Client: The target is a YCII-related domain-containing protein from Mucilaginibacter: MIHASAYKDPHHVMLFFEEITNAANHQQCLTDRVGYYEELKSNGKVVISGNFWNQDKNFVIVSVSNDDELLHIIENDPAIKQNVLELVKAMPF

The starting nanobody, numbered sequentially, is: QVQLQESGGGLVQPGGSLRLSCAASGFTFEFYRMYWVRQAPEKGLEWVSTISAVRGTTYYKESVKGRFTVSRDNAKNTLYLQMNSLKPEDAAQYYCATDFNRGSPGGIDYRGQGTQVTVSS

The predicted pose of the binder on its target:
């Protein structure tokens, strides 16, 4: 039962993403993604986002209460849905 | 504690098949991109296959495409490698791996003992 969902206090998780393909060819998807995370930020679910020094890697820090909530955020990311980015890891802190 | 434990290796004839398993614990497996890597005695560590988190997108070293299939069962925290049409050059110690670094992504860290695949006529 290591991965059983449980309700707990909100905590921060750093999501690490990498480009699968040349993201420059997917500008509308990336624009949609900005809007997606801005909505989540206005609802208190995103704390901050940014890029690492090589531009094909980026991160989002989210505030979530459980793994099901986290999965829903990731699955509905436009870049994940369209295979423009992929999730490398999700690290609670 | 983070653990990765490989199994399913063995001795097989050329053209044979094996299915490797990797049991994971100590981290939220479903949110980690997973890898298979291998090491033969005269070679360094060699990437074999990747399976993404969430979407399950698969990637393969060119020499194994069409013969190997990576898969995962997130409910069982288990990674699999189905190896068909095995060749002598596939003989190696196989490890599963993931990125355990706390900084930017890019690490491929293995932790298990691995499982030996031997291909002989």
């Amino acid at each position: 039962m290591i991965h059983a969902s449980a309700y707990k206090d909100p905590h921060h998780v750093m999501l690490f993403f990498e480009e699968i393909t040349n993201a420059a060819n997917h500008q509308q998807c990336l624009t949609d993604r900005v809007g997606y995370y801005e909505e989540l930020k206005s609802n208190g679910k995103v704390v901050i986002s940014g890029n690492f020094w090589n531009q094909d890697k980026n991160f989002v820090i989210v505030s979530v209460s459980n793994d099901d909530e986290l999965l829903h955020i990731i699955e509905n990311d436009p870049a994940i849905k369209q295979n423009v980015l992929e999730l490398v890891k999700a690290m609670p802190f | 504690q983070v653990q990765l434990q490989e199994s399913g290796g063995g001795l097989v004839q050329p053209g044979g098949s094996l299915r490797l398993s990797c049991a994971a614990s100590g981290f939220t497996f479903e949110f980690y991109r997973m890898y298979w890597v291998r090491q033969a005695p005269e070679k360094g560590l060699e990437w074999v296959s990747t399976i993404s988190a969430v979407r399950g997108t698969t990637y393969y070293k060119e020499s194994v495409k069409g013969r190997f299939t990576v898969s995962r069962d997130n409910a069982k925290n288990t990674l699999y490698l189905q190896m068909n049409s095995l060749k002598p050059e596939d003989a190696a110690q196989y490890y599963c791996a993931t990125d355990f670094n706390r900084g930017s992504p890019g690490g491929i860290d293995y932790r298990g003992q691995g499982t030996q695949v031997t291909v002989s006529s």

Consultant: All structures and outcomes here are computed, not measured.

Client: What do p.Val54Ile and p.Asp99Thr do to the binder?

Consultant: Val54 in CDR2 rests against target Leu71 and Ile74, and Asp99 in CDR3 forms a salt bridge with target Lys89. Predicted affinity falls sharply. No reliable pose emerges to implicate either mutation.

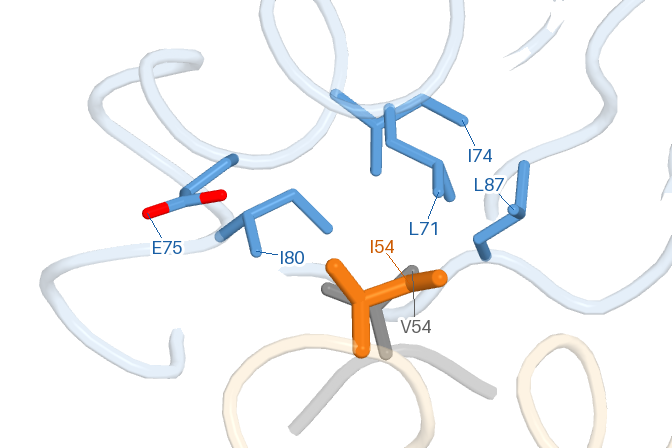
p.Val54Ile, old side chain gray and new orange, near target Leu71 and Ile74 in blue. Here and below, any dashes link polar atoms that lie close in one sampled model; the text counts only contacts that most of the models share.

Client: And p.Ser52Tyr with p.Ser104Ala?

Consultant: Ser52 grazes target Glu86; Ser104 touches target Phe52. Predicted affinity is essentially unchanged, so neither stays. Tyr52 hydrogen-bonds to target Glu18, while target Glu86 trades binder Arg33 and Tyr59 for Arg55 and Thr57, perhaps an even exchange.

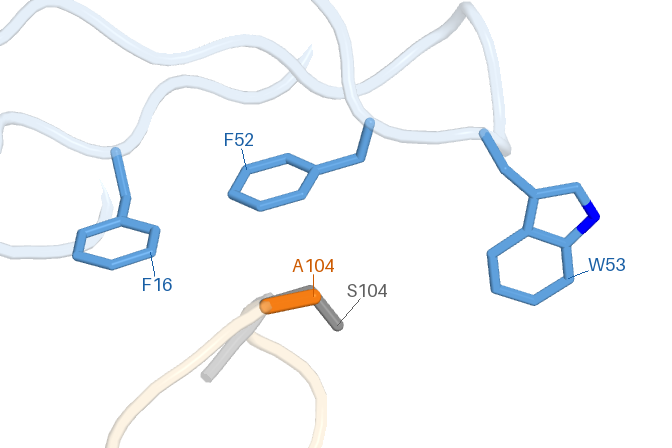
p.Ser104Ala beside target Phe16, Phe52 and Trp53.

Client: What about p.Asn101Gly and p.Pro105Val in CDR3?

Consultant: Asn101's backbone bonds to target Lys89; Pro105 nestles against target Phe16, Phe52, Lys57 and Val88. The calculation strongly disfavors this variant and cannot place it confidently. The loop may become too flexible.

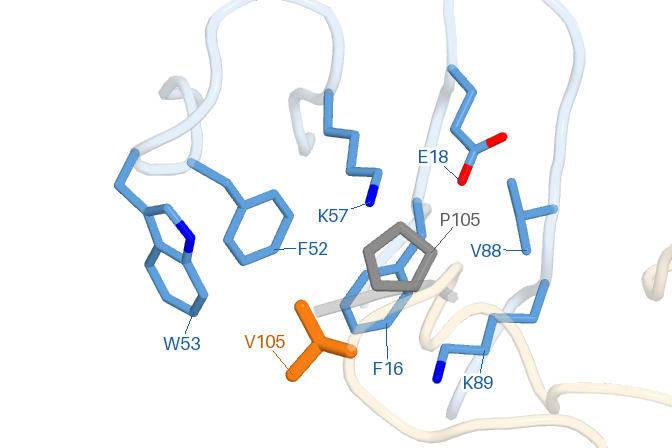
p.Pro105Val overlaid on the earlier pose, near target Phe16, Phe52, Lys57 and Val88.

Client: Next, p.Phe29Leu with p.Asp99Ile?

Consultant: Phe29 in CDR1 has no lasting target contact; Asp99 pairs with target Lys89. This is expected to be a much weaker binder. Without a dependable pose, the cause stays open.

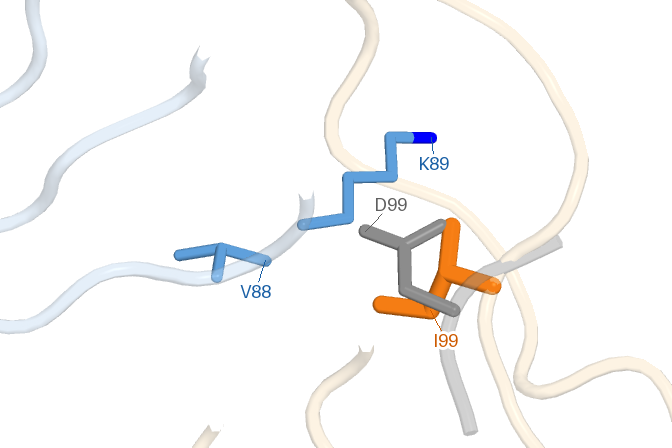
p.Asp99Ile beside target Val88 and Lys89.

Client: And p.Asp99Gly with p.Gly103Glu?

Consultant: Both original residues engage target Lys89, Gly103 through its backbone. Predicted affinity rises, making this the working design. The pose shifts: Gly99 skims target Val88, Glu103 has no steady partner, and binder Tyr32 and Phe100 reach target Ala90 and Phe16, respectively. Asp99's salt bridge is dispensable here; glycine may permit a rearrangement that branched threonine and isoleucine hinder, though each came with another mutation.

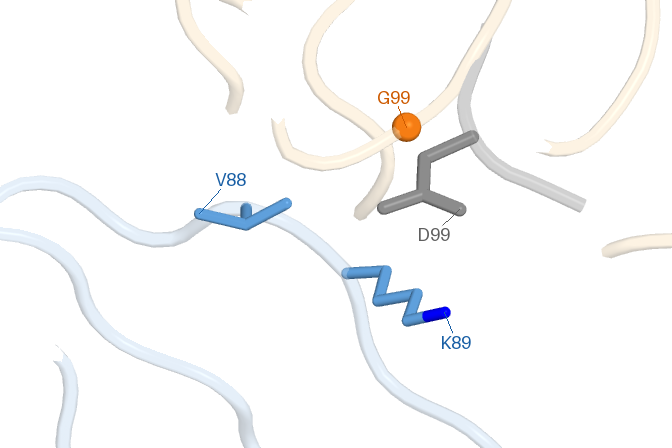
p.Asp99Gly near target Val88 and Lys89.

Client: How do p.Arg55Lys and p.Asn101Gly fare?

Consultant: Arg55 in CDR2 contacts target Ile80 and Asn83; Asn101 now lacks a partner. The predicted effect is positive, and both carry forward. Lys55 keeps those contacts and adds a hydrogen bond to target Ile80's backbone, while Gly101's backbone bonds to target Glu18. Either could help.

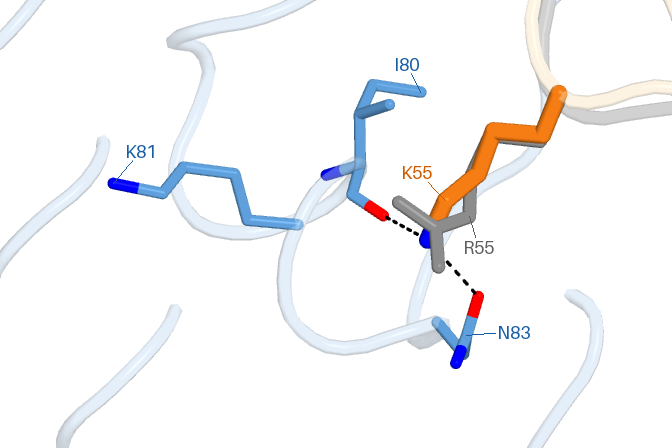
p.Arg55Lys with target Ile80, Lys81 and Asn83.

Client: What of p.Ser52His and p.Ala53Arg?

Consultant: These CDR2 residues lie against target Glu86 and Leu87, respectively. Predicted affinity decreases greatly. His52 bonds to target Glu86 and Arg53 reaches target Ile20, Ile80, Asn83 and Leu85, but in a different pose. The added bulk may displace a better arrangement.

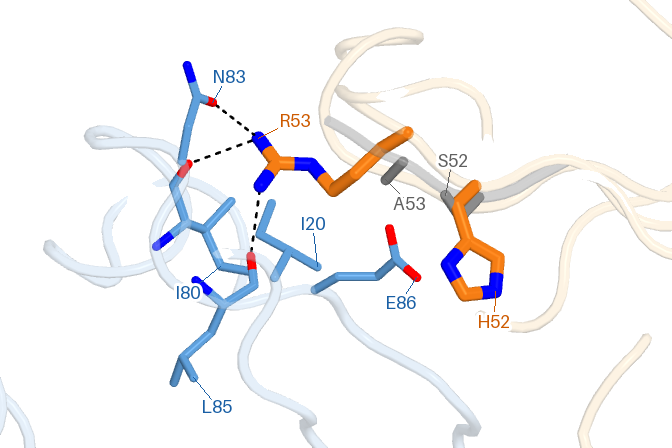
p.Ala53Arg and p.Ser52His near target Ile20, Asn83 and Glu86, with the old binder overlaid on the new pose.

Client: And p.Glu30Ile with p.Pro105Val?

Consultant: Neither position, in CDR1 and CDR3, holds a steady target contact now. Predicted affinity increases, and both join the working design. Ile30 brushes target Leu71 and Val105 stays free. Binder Arg102 gains a salt bridge with target Glu18 and a bond to Glu19's backbone, possibly outweighing contacts lost by binder Phe100 and Gly101. Both mutations of the disfavored CDR3 pair are now included, suggesting that context matters.

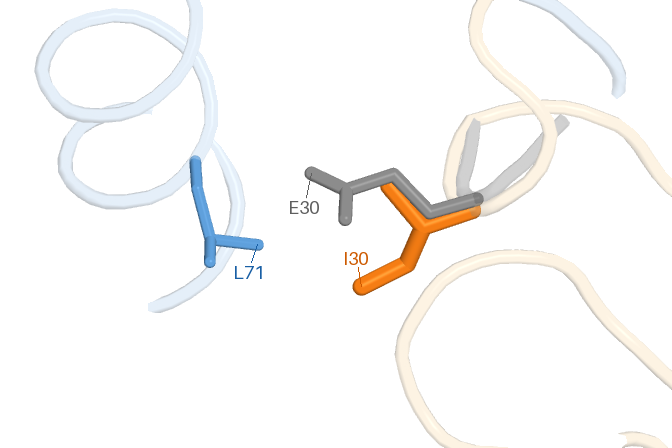
p.Glu30Ile beside target Leu71.

Client: What happens with p.Phe27Tyr and p.Arg33Gln in CDR1?

Consultant: Phe27 has no regular target partner, whereas Arg33 bridges target Glu18 and Glu86. The predicted effect is strongly negative. Gln33 retains the backbone bond with target Val88 and hydrogen-bonds to Glu18, but both salt bridges vanish. Losing the positive charge is the likely cost.

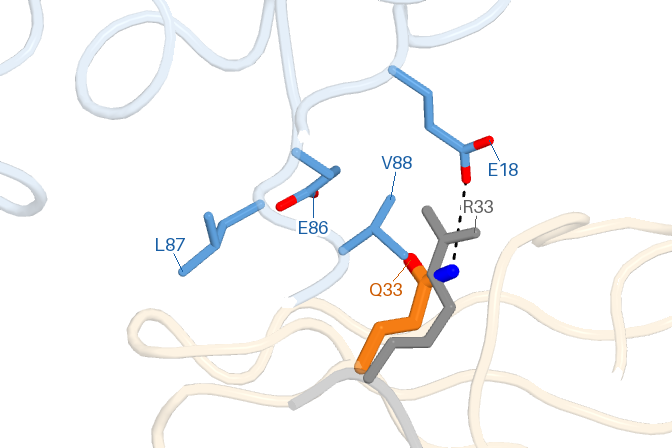
p.Arg33Gln among target Glu18, Glu86 and Val88.

Client: And p.Arg33Gly with p.Asp109Gly?

Consultant: Arg33 holds those glutamates, and Asp109 in CDR3 now pairs with target Lys89. Predicted affinity falls steeply. No trustworthy pose results, plausibly because charge pairing disappears at both positions.

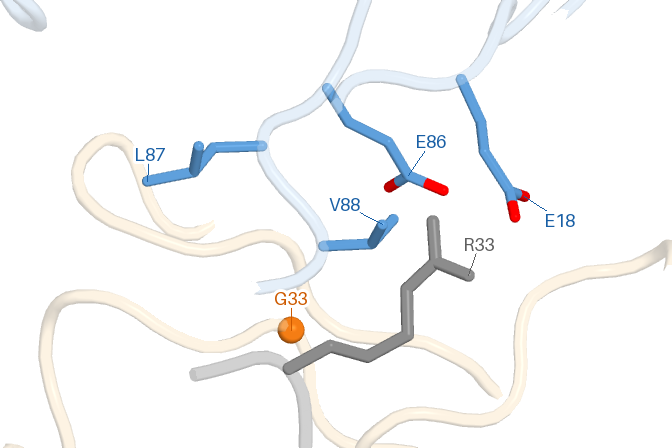
p.Arg33Gly near target Glu18, Glu86 and Val88.

Client: Suppose p.Val54Phe accompanies p.Asp109Gly?

Consultant: Val54 meets the target's helical Leu71 and Ile74, and Asp109 its Lys89. A far weaker binder is expected, with no settled placement. Crowding by the ring, the missing salt bridge, or both could be responsible.

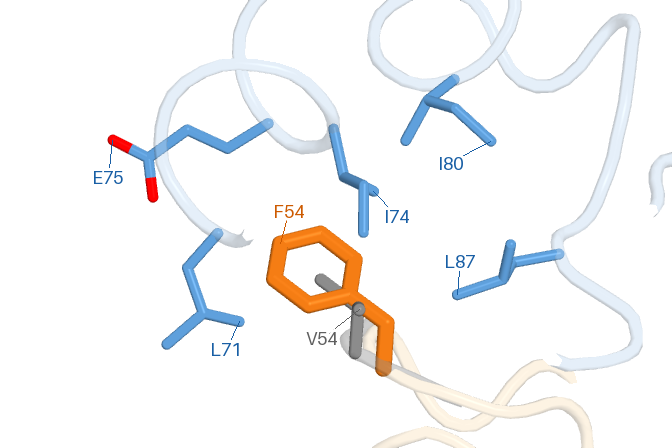
p.Val54Phe beside target Leu71, Ile74 and Ile80.

Client: How about p.Tyr32His and p.Gly107Leu?

Consultant: Tyr32 in CDR1 lies along target Lys89 and Ala90, bonding to the latter's backbone; Gly107 in CDR3 lacks steady contacts. Predicted affinity holds about level, and the working design stands. His32 preserves that hydrogen bond, which may explain the tolerance, while Leu107 finds no partner.

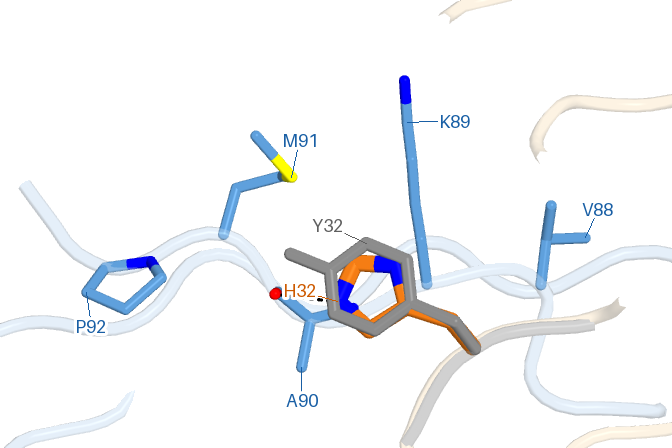
p.Tyr32His with target Lys89, Ala90 and Met91.

Client: And p.Ala53Ile with p.Phe100Gln?

Consultant: Ala53 touches target Leu87; Phe100 in CDR3 covers target Lys57, Val88 and Lys89. This variant is heavily disfavored by the calculation. Ile53 adds contact with target Val88, but Gln100 only skims the surface, and binder Tyr32 loses target Ala90. Lost aromatic packing or crowding at position 53 may be to blame.

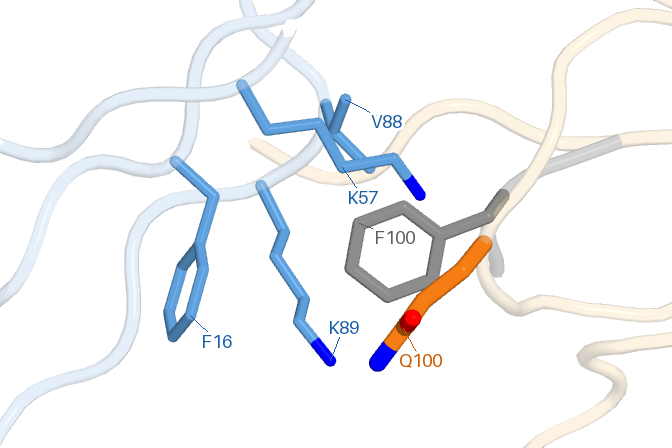
p.Phe100Gln near target Lys57, Val88 and Lys89.

Client: What do p.Thr28Tyr and p.Phe31Val do?

Consultant: In CDR1, Thr28 grazes target Asp67, while Phe31 sits among target Asp67, Leu70, Leu71, Ile74, Leu87 and Ala90. Predicted affinity decreases sharply, leaving the pose uncertain. Valine probably underfills this mostly hydrophobic pocket, although Tyr28 may contribute.

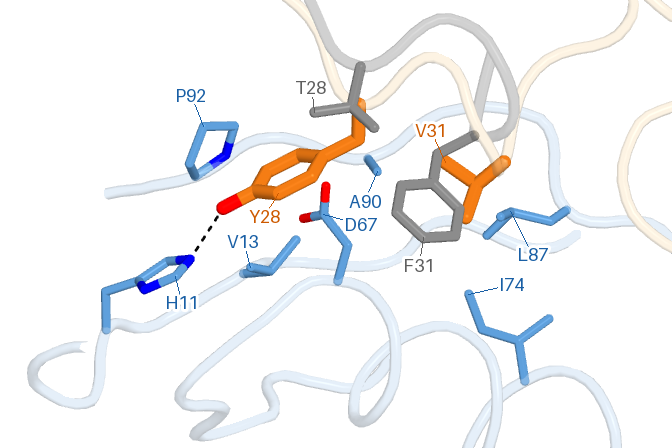
p.Phe31Val and p.Thr28Tyr near target Asp67, Ile74, Leu87 and Ala90.

Client: And p.Gly26Gln with p.Phe31Tyr?

Consultant: Gly26 in CDR1 has no stable target contact; Phe31 fills that pocket. Predicted affinity falls. Tyr31 stays inside and bonds to target Asp67 but loses Leu71, and binder Arg102 releases target Glu18 and Glu19. Accommodating the hydroxyl may disturb the wider fit.

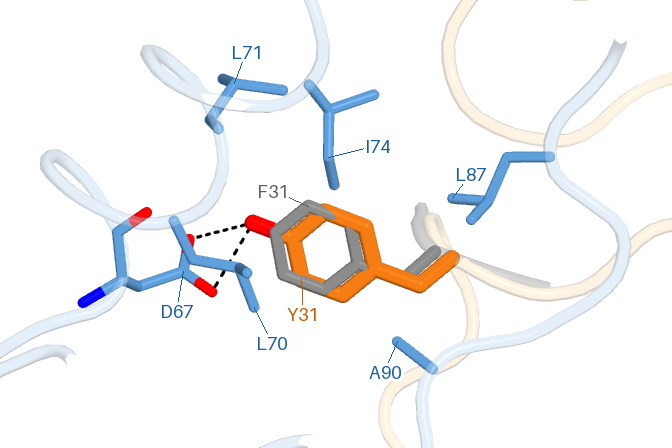
p.Phe31Tyr among target Asp67, Leu70, Leu71 and Ile74.

Client: What about p.Tyr32Phe with p.Ser52Tyr?

Consultant: Tyr32 bonds to target Ala90's backbone, and Ser52 rests on target Glu86. The predicted effect is large and negative. Phe32 loses that bond; Tyr52 reaches target Glu18, while binder Arg33 and Tyr59 lose their bonds to target Glu86. Tyr52 appears earlier in a neutral variant, so suspicion falls on position 32's missing hydroxyl, though the backgrounds differ.

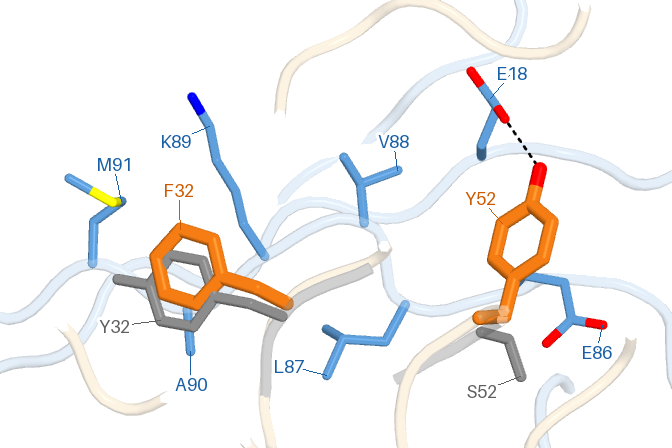
p.Tyr32Phe and p.Ser52Tyr with target Glu18, Glu86, Lys89 and Ala90.

Client: Which design comes out best?

Consultant: The one carrying p.Glu30Ile, p.Arg55Lys, p.Asp99Gly, p.Asn101Gly, p.Gly103Glu and p.Pro105Val. It has a confidently modelled interface and is expected to be a much stronger binder than the start.

Its sequence is: QVQLQESGGGLVQPGGSLRLSCAASGFTFIFYRMYWVRQAPEKGLEWVSTISAVKGTTYYKESVKGRFTVSRDNAKNTLYLQMNSLKPEDAAQYYCATGFGRESVGGIDYRGQGTQVTVSS

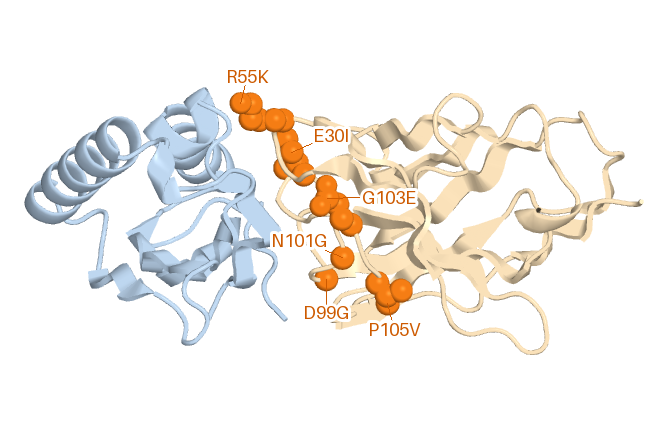
The final complex, target pale blue and binder pale orange, with mutated side chains as orange spheres.

Client: So what does this target want from a binder?

Consultant: The predictions favor hydrophobic packing against its helices, combined with hydrogen bonds and charge pairs along its strands. In CDR1, that means phenylalanine at 31 for the pocket, a hydrogen-bond donor such as tyrosine or histidine at 32 for target Ala90, and arginine at 33 between target Glu18 and Glu86. The backbones of binder residues 31 and 33 also pair with target Ala90 and Val88.

In CDR2, they favor compact Ala53 and Val54 against the target's nonpolar surface, Lys55 reaching target Ile80 and Asn83, and Ser52 and Tyr59 at target Glu86. In CDR3, they favor glycine at 99, aromatic Phe100, positive Arg102 for target Glu18 and negative Asp109 for target Lys89.

They argue against enlarging binder positions 53 or 54, shrinking Phe31 or giving it a hydroxyl, and removing the donor at 32, the ring at 100 or the charges at 33 and 109. Because the mutations come in pairs, each single-position preference remains an inference.